# Substitutions in a nanobody against a Flavobacterium HMA domain-containing protein

The target, an HMA domain-containing protein from Flavobacterium: MRTTIKRQIPVLQMGCASCANKIASKVQVLNGIVSAEVNYASAMLSLEFFPKIITLSEVQKAVQDAGYDLFIEEGANENKTLSSIQEEN

The starting nanobody, numbered sequentially along its chain: QVQLQESGGGLVQPGGSLRLSCAASGTTVEYNPMGWYRQAPGKERELVASIFVNGGTAYAESVEGRFTISRDNVKNTLYLQMNSLKPEDTAMYYCRDNFYYSWGQGTQVTVSS

A model of the two together, with the target as the first chain:
């Protein structure tokens, strides 16, 4: 059983470098998030989290409430994703 | 500039207890997610305990029930209470601010008969 999961997730609707900090700050305060960093140049959220505490859907909702979005593959936070997550390019 | 200074490490017998402290400046432990990590010789640094902004906590499976992370927001200090220590807990222990990616210098914990 893994304690935490690390993911790289594309960030959508991010139009400025200061937006990266806003998104990271919004995600970092969520219960279950170990760390969150948004790289503006790559438009990627680097996330480490406790899957028993928080799901990617909950992270996505927080980002959406801040006015942005995450690209999460269909079913990414369901069966296979939590038990056999693999980072694909 | 974030500065994190760990203390409280030492040599202790199996079954013993230690309390680690991490004095912070340039960051506010109340407002940022914080964590304790450790690195044993020949191993990668691993997460031991996290405290979330709302005060919730989570632990690595290997220490759950024995270790407790806490903070004192007035003193701006993070703590790790370590009970029922085992030889496998021997490591350099690091405090980390997970908002700024800042590390402390580490404090050595050695559990040995």

All structures and binding changes here were predicted by computer, and none was measured in the lab.

1. The first variant changed Ala58 to Gly in the binder's CDR2, where the alanine rested against target Phe50. The substitution improved predicted affinity, and the variant became the running best. Gly58 only grazed target Phe50 and Ile53, but binder Glu61 now met target Met1 and hydrogen-bonded through its backbone to target Thr3. Removing the methyl group may have let this stretch settle closer.

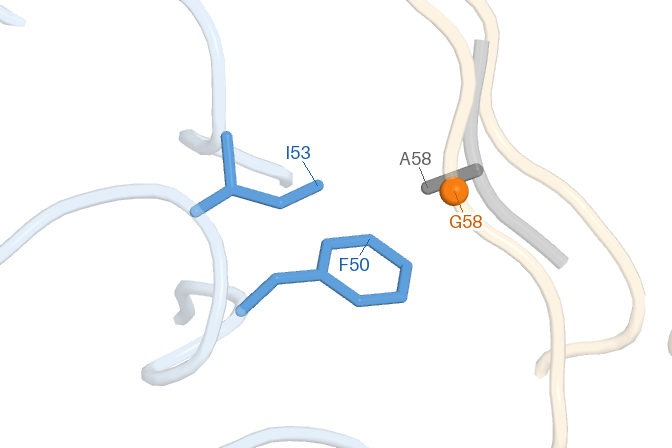
Ala58 to Gly beside target Phe50 and Ile53, with the old side chain gray, the new one orange and target residues blue. The close-ups each come from a single predicted structure, whose polar contacts are dashed; some don't hold up in repeat predictions, and the text doesn't count them.

2. Next came Ser50 to Lys and Phe52 to Leu, both in CDR2. The serine touched target Phe50, while the binder's Phe52 lay against target Asn31, Gly32, Ile33, Phe50 and Ile53. The modelled hold on the target was far weaker, with no reliable docking arrangement. A long, charged lysine and the loss of an aromatic ring could each have disturbed this largely nonpolar patch.

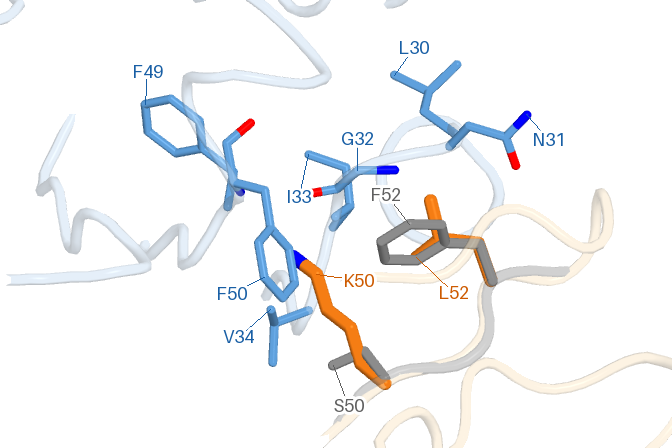
Ser50 to Lys and Phe52 to Leu, overlaid on the earlier pose near target Asn31, Gly32, Ile33 and Phe50.

3. Gly56 to His added a side chain at a CDR2 position that only brushed target Asn31. With histidine installed, the nanobody was predicted to be a much inferior binder. His56 found no lasting partner. Binder Phe99 and Tyr101 picked up target Val29 and Gln28, respectively, but binder Phe52 lost target Ile33 and binder Val53 lost target Val29. The loop may have depended on a backbone shape that glycine adopts easily.

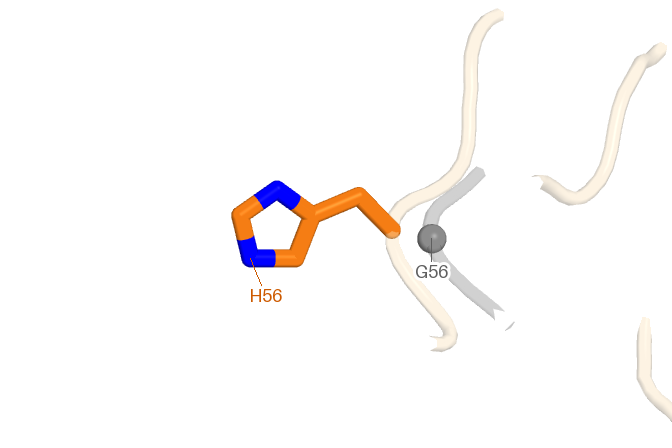
Gly56 to His, with no target residue near enough to draw.

4. Phe52 to Ser, on its own, removed the ring lying across target Asn31 to Ile33, Phe50 and Ile53. The computed binding was far looser than that of the running best. Ser52 merely skimmed target Gln28 to Asn31, and binder Glu61 lost its contacts. New hydrogen bonds from binder Asn54 and Gly56 apparently could not make up for so much lost nonpolar surface.

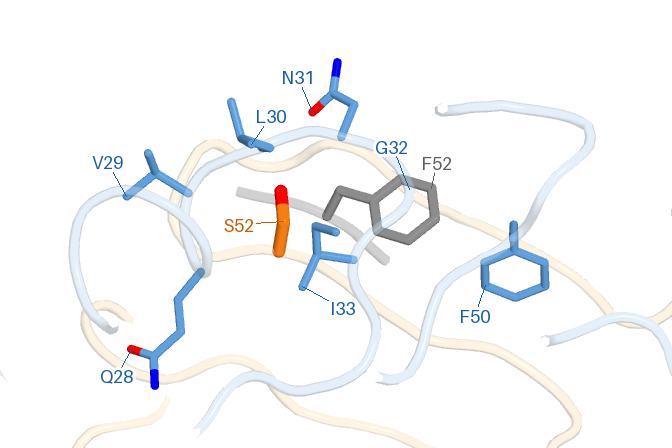
Phe52 to Ser, with target Gln28 through Ile33 and Phe50.

5. This variant combined Ser50 to Asn, Phe52 to Leu and Asn98 to Arg. The first two residues shared target Phe50 as a neighbor, and Asn98, in CDR3, touched target Val34 and hydrogen-bonded to its backbone. The variant was expected to bind much worse, and it could not be placed on the target with confidence. Any of the three substitutions could have been responsible.

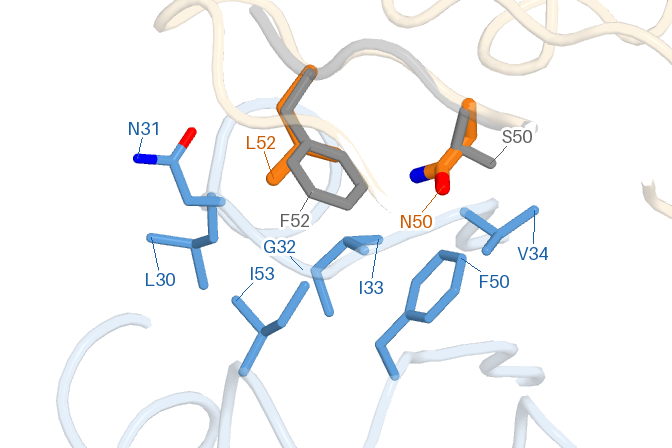
Ser50 to Asn and Phe52 to Leu, overlaid on the earlier pose near target Ile33, Val34, Phe50 and Ile53.

6. Gly56 to Asp revisited the glycine at the edge of target Asn31. Predicted affinity was compromised, though less severely than with histidine. Asp56 made no persistent contact. Binder Phe99 and Tyr101 gained the same partners as in the histidine variant, while binder Glu61 left target Met1. Since two quite different side chains both fared poorly, glycine itself probably suited the loop.

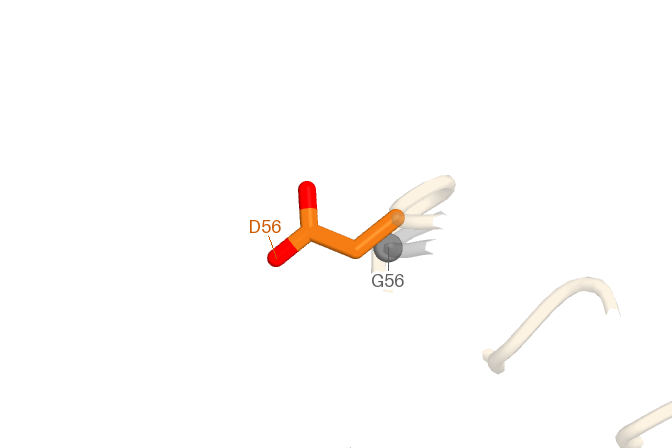
Gly56 to Asp, with no target residue within drawing range.

7. Phe52 to Gln put a flexible amide in place of the ring that spanned the target's Asn31 to Ile33 loop and Phe50. The predicted grip was far weaker, and no dependable pose emerged. Glutamine is longer than serine but still polar, which suggested that this site needed a broad hydrophobic face as well as reach.

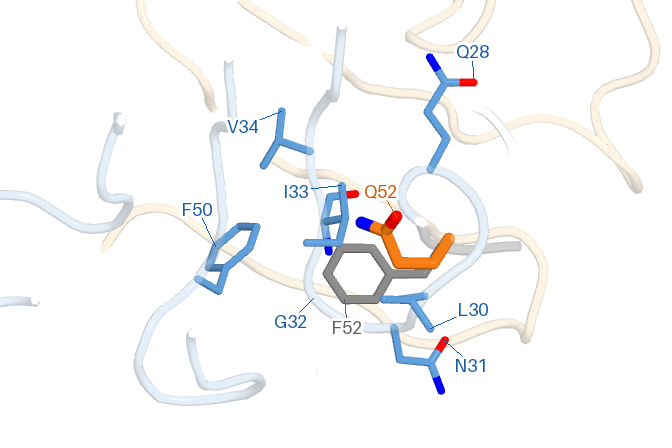
Phe52 to Gln, overlaid on the earlier pose near target Asn31 through Val34 and Phe50.

8. In CDR3, Phe99 to Asn replaced a ring that leaned on Gln28 in a target helix. The model rated this a superior binder, and it became the running best. Asn99 kept the contact and added a hydrogen bond to Gln28, plausibly because one amide pairs well with another. Binder Asn54 also bonded to the backbone of target Val29, and the Gly56 backbone to target Asn31, although binder Tyr101 lost its bond to the target's Ala36 backbone.

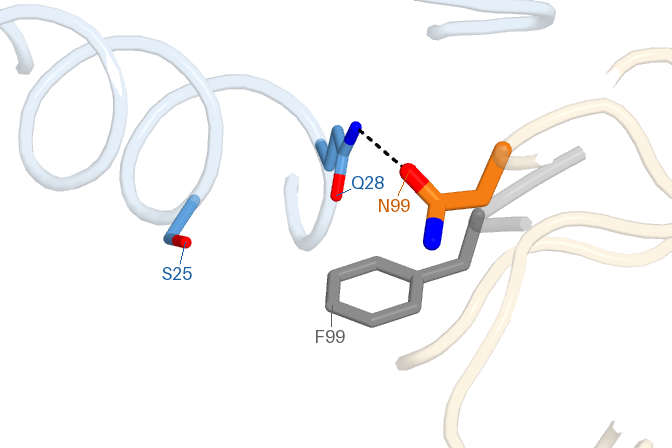
Phe99 to Asn beside target Ser25 and Gln28.

9. Val53 to Ala and Tyr101 to Leu altered binder residues that sat against target Val29 and Ser35, respectively. Relative to the running best, binding was predicted to be far looser. Ala53 hardly reached Val29, Leu101 lay against target Glu37, and the hydrogen bonds gained in variant 8 disappeared. Trimming the valine may have unseated CDR2, but the two substitutions were not tested separately.

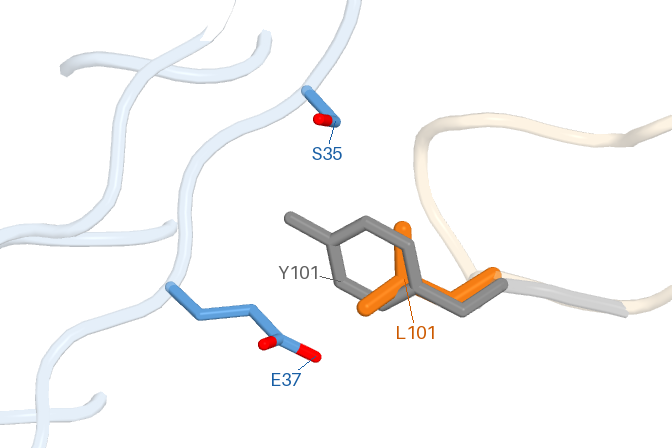
Tyr101 to Leu near target Ser35 and Glu37, with the old binder overlaid on the new pose.

10. Pro33 to Ile changed a CDR1 residue in faint contact with target Gln28, Ile33 and Val34. The variant was expected to bind about the same, so the running best stayed in place. The new isoleucine sat more firmly on target Ile33 and Val34. That gain was perhaps offset by the loss of binder Gly56's hydrogen bond and of packing by binder Asn98 and Tyr101.

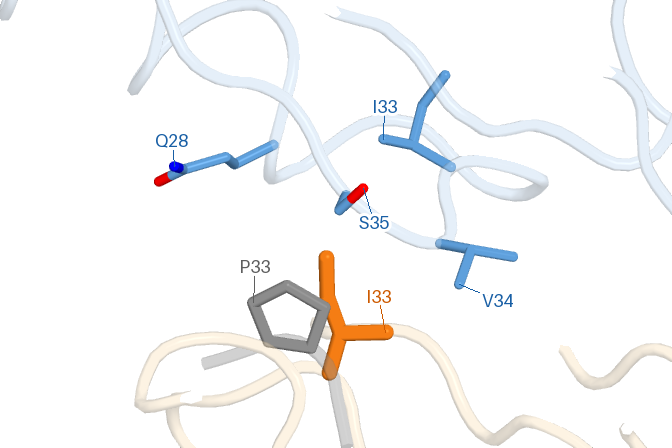
Pro33 to Ile with target Gln28, Ile33, Val34 and Ser35.

11. Pro33 to Ile was then paired with Asn54 to Leu. The proline lightly touched target Gln28, Ile33 and Val34, and the CDR2 asparagine hydrogen-bonded to the backbone of target Val29. Together they improved the computed affinity, and both were carried forward. Binder Ile33 now pressed on all three of its neighbors, Leu54 only brushed target Val29 and Asn31, and binder Asn99 lost its hydrogen bond. Comparison with variant 10 pointed to Leu54 as the difference, at least alongside the isoleucine, though its own sparse contacts did not explain why.

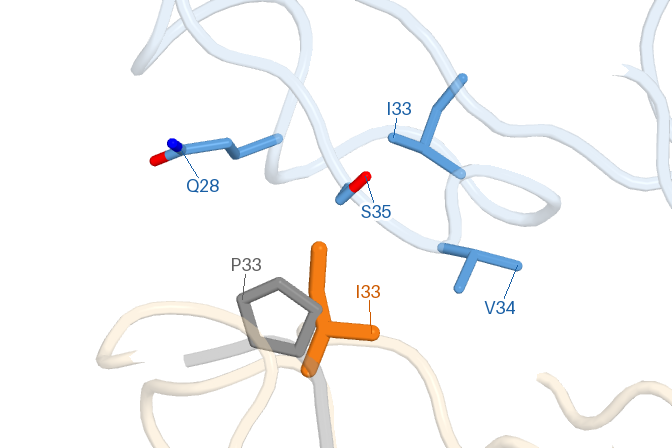
Pro33 to Ile in the paired variant, beside target Gln28, Ile33, Val34 and Ser35.

12. This variant made three substitutions: Leu54 to Thr, Tyr100 to Arg and Tyr101 to Gly. The leucine grazed target Val29 and Asn31. In CDR3, Tyr100 had no regular partner, and Tyr101 hydrogen-bonded to target Glu37. The predicted hold was stronger, making this the running best. Thr54 nestled against target Asn31 and hydrogen-bonded to it, while Arg100 and Gly101 made no lasting contact. Binder Leu47 gained contact with target Val34, and binder Asn99 with target Gln28. A small hydroxyl side chain plausibly suited Asn31, but no variant isolated its contribution.

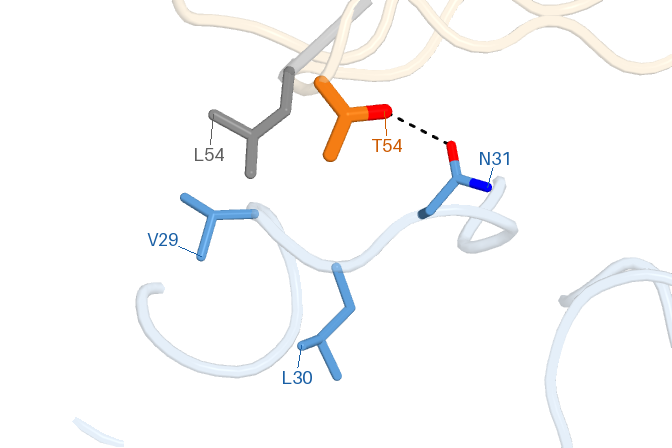
Leu54 to Thr beside target Val29, Leu30 and Asn31.

13. Ile33 to Arg, Phe52 to Ile and Gly58 to Ile came together. Binder Ile33 covered target Gln28, Ile33 and Val34, Phe52 occupied its usual patch, and Gly58 skirted target Phe50 and Ile53. The result was a far inferior binder by prediction, without a trustworthy pose. Charge beside nonpolar residues, loss of the ring and crowding at position 58 were all possible causes.

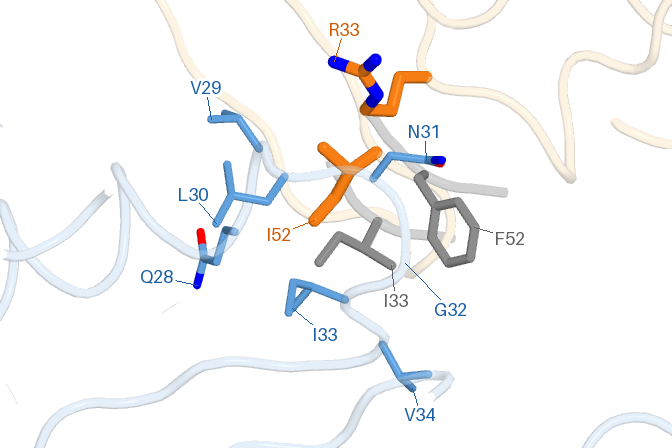
Ile33 to Arg and Phe52 to Ile, with target Gln28 through Val34.

14. Phe52 to His and Gly58 to Arg changed two binder residues that both bordered target Phe50 and Ile53. Modelled binding was much looser than for the running best, and the docking was uncertain. Histidine kept a ring, but a smaller, more polar one, and arginine added bulk where even alanine had been less favorable than glycine. Either could have accounted for the drop.

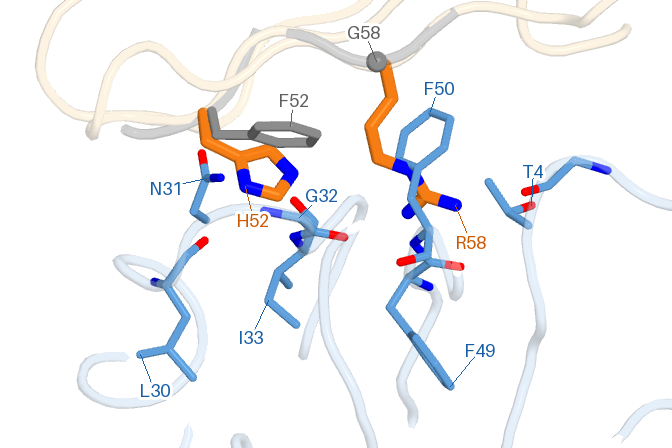
Phe52 to His and Gly58 to Arg, overlaid on the earlier pose near target Thr3, Asn31, Ile33 and Phe50.

15. Ser50 to Asn, Phe52 to Thr and Tyr59 to Phe were all CDR2 substitutions. The first two residues lay against target Phe50, and the tyrosine lightly touched it and target Thr3. The variant was expected to bind far worse and yielded no convincing complex. Given the single substitutions at position 52, losing that ring may have been enough, so little could be inferred about the other two.

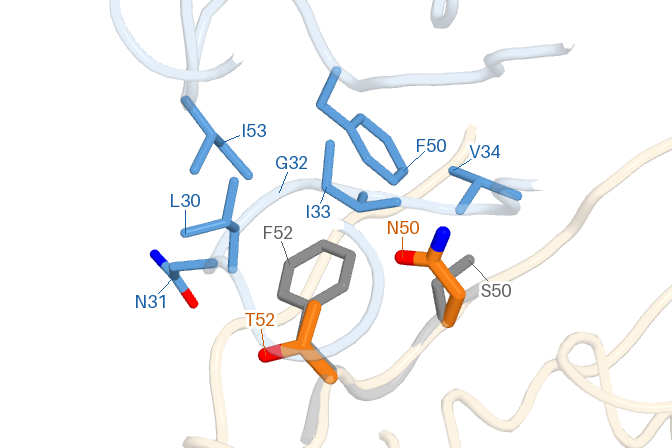
Ser50 to Asn and Phe52 to Thr, overlaid on the earlier pose near target Asn31, Ile33, Phe50 and Ile53.

16. Val53 to Phe enlarged the binder residue resting on target Val29, and Gly56 to Ser changed the glycine near target Asn31. Predicted affinity was severely compromised, with no well-defined pose. The ring may have been too large for the space, or serine may have disturbed the loop as other replacements of Gly56 seemed to.

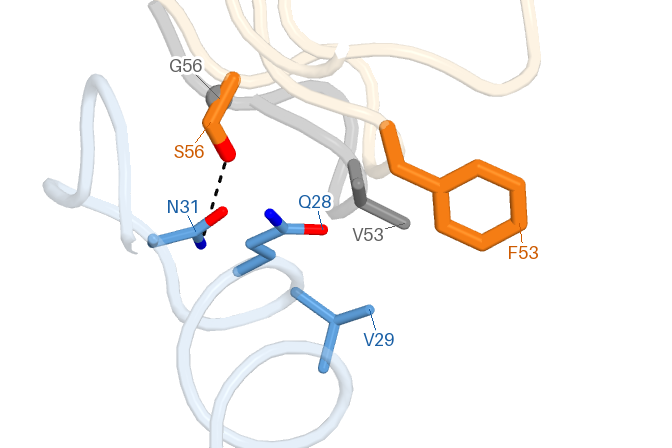
Val53 to Phe and Gly56 to Ser near target Gln28, Val29 and Asn31.

The best design overall was variant 12, which carried Pro33 to Ile, Asn54 to Thr, Ala58 to Gly, Phe99 to Asn, Tyr100 to Arg and Tyr101 to Gly. It was predicted to bind far better than the starting nanobody, with a confidently modelled interface.

Its sequence: QVQLQESGGGLVQPGGSLRLSCAASGTTVEYNIMGWYRQAPGKERELVASIFVTGGTGYAESVEGRFTISRDNVKNTLYLQMNSLKPEDTAMYYCRDNNRGSWGQGTQVTVSS

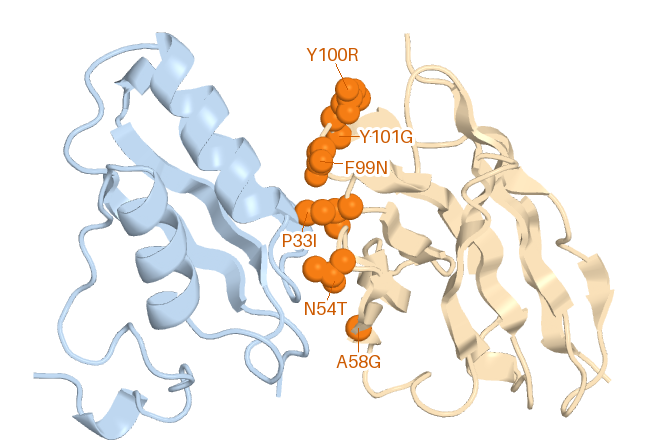
The final complex, with the target pale blue, the binder pale orange and side chains that differ from the start shown as orange spheres.

Above all, the predictions favored phenylalanine at binder position 52, covering target Asn31, Gly32, Ile33, Phe50 and Ile53. Every variant that replaced it fared far worse. Around it, the best design used aliphatic side chains: binder Ile33 on target Gln28, Ile33 and Val34, framework Leu47 on target Val34 and Phe50, and Val53 on target Val29. The binder's small Ser50 also met target Phe50, although it was never varied alone.

Where the target offered polar groups, the favored design answered with compact polar side chains: Thr54 bonded to target Asn31, Asn98 bonded to the backbone of target Val34, and Asn99 lay against target Gln28. The tyrosines at binder positions 100 and 101 appeared dispensable.

The predictions argued against giving up the Phe52 ring or adding side chains at binder positions 56 and 58, where glycine did best. More tentatively, because these changes only came in combinations, they also argued against resizing Val53 or placing long, charged residues at binder positions 33, 50 and 98.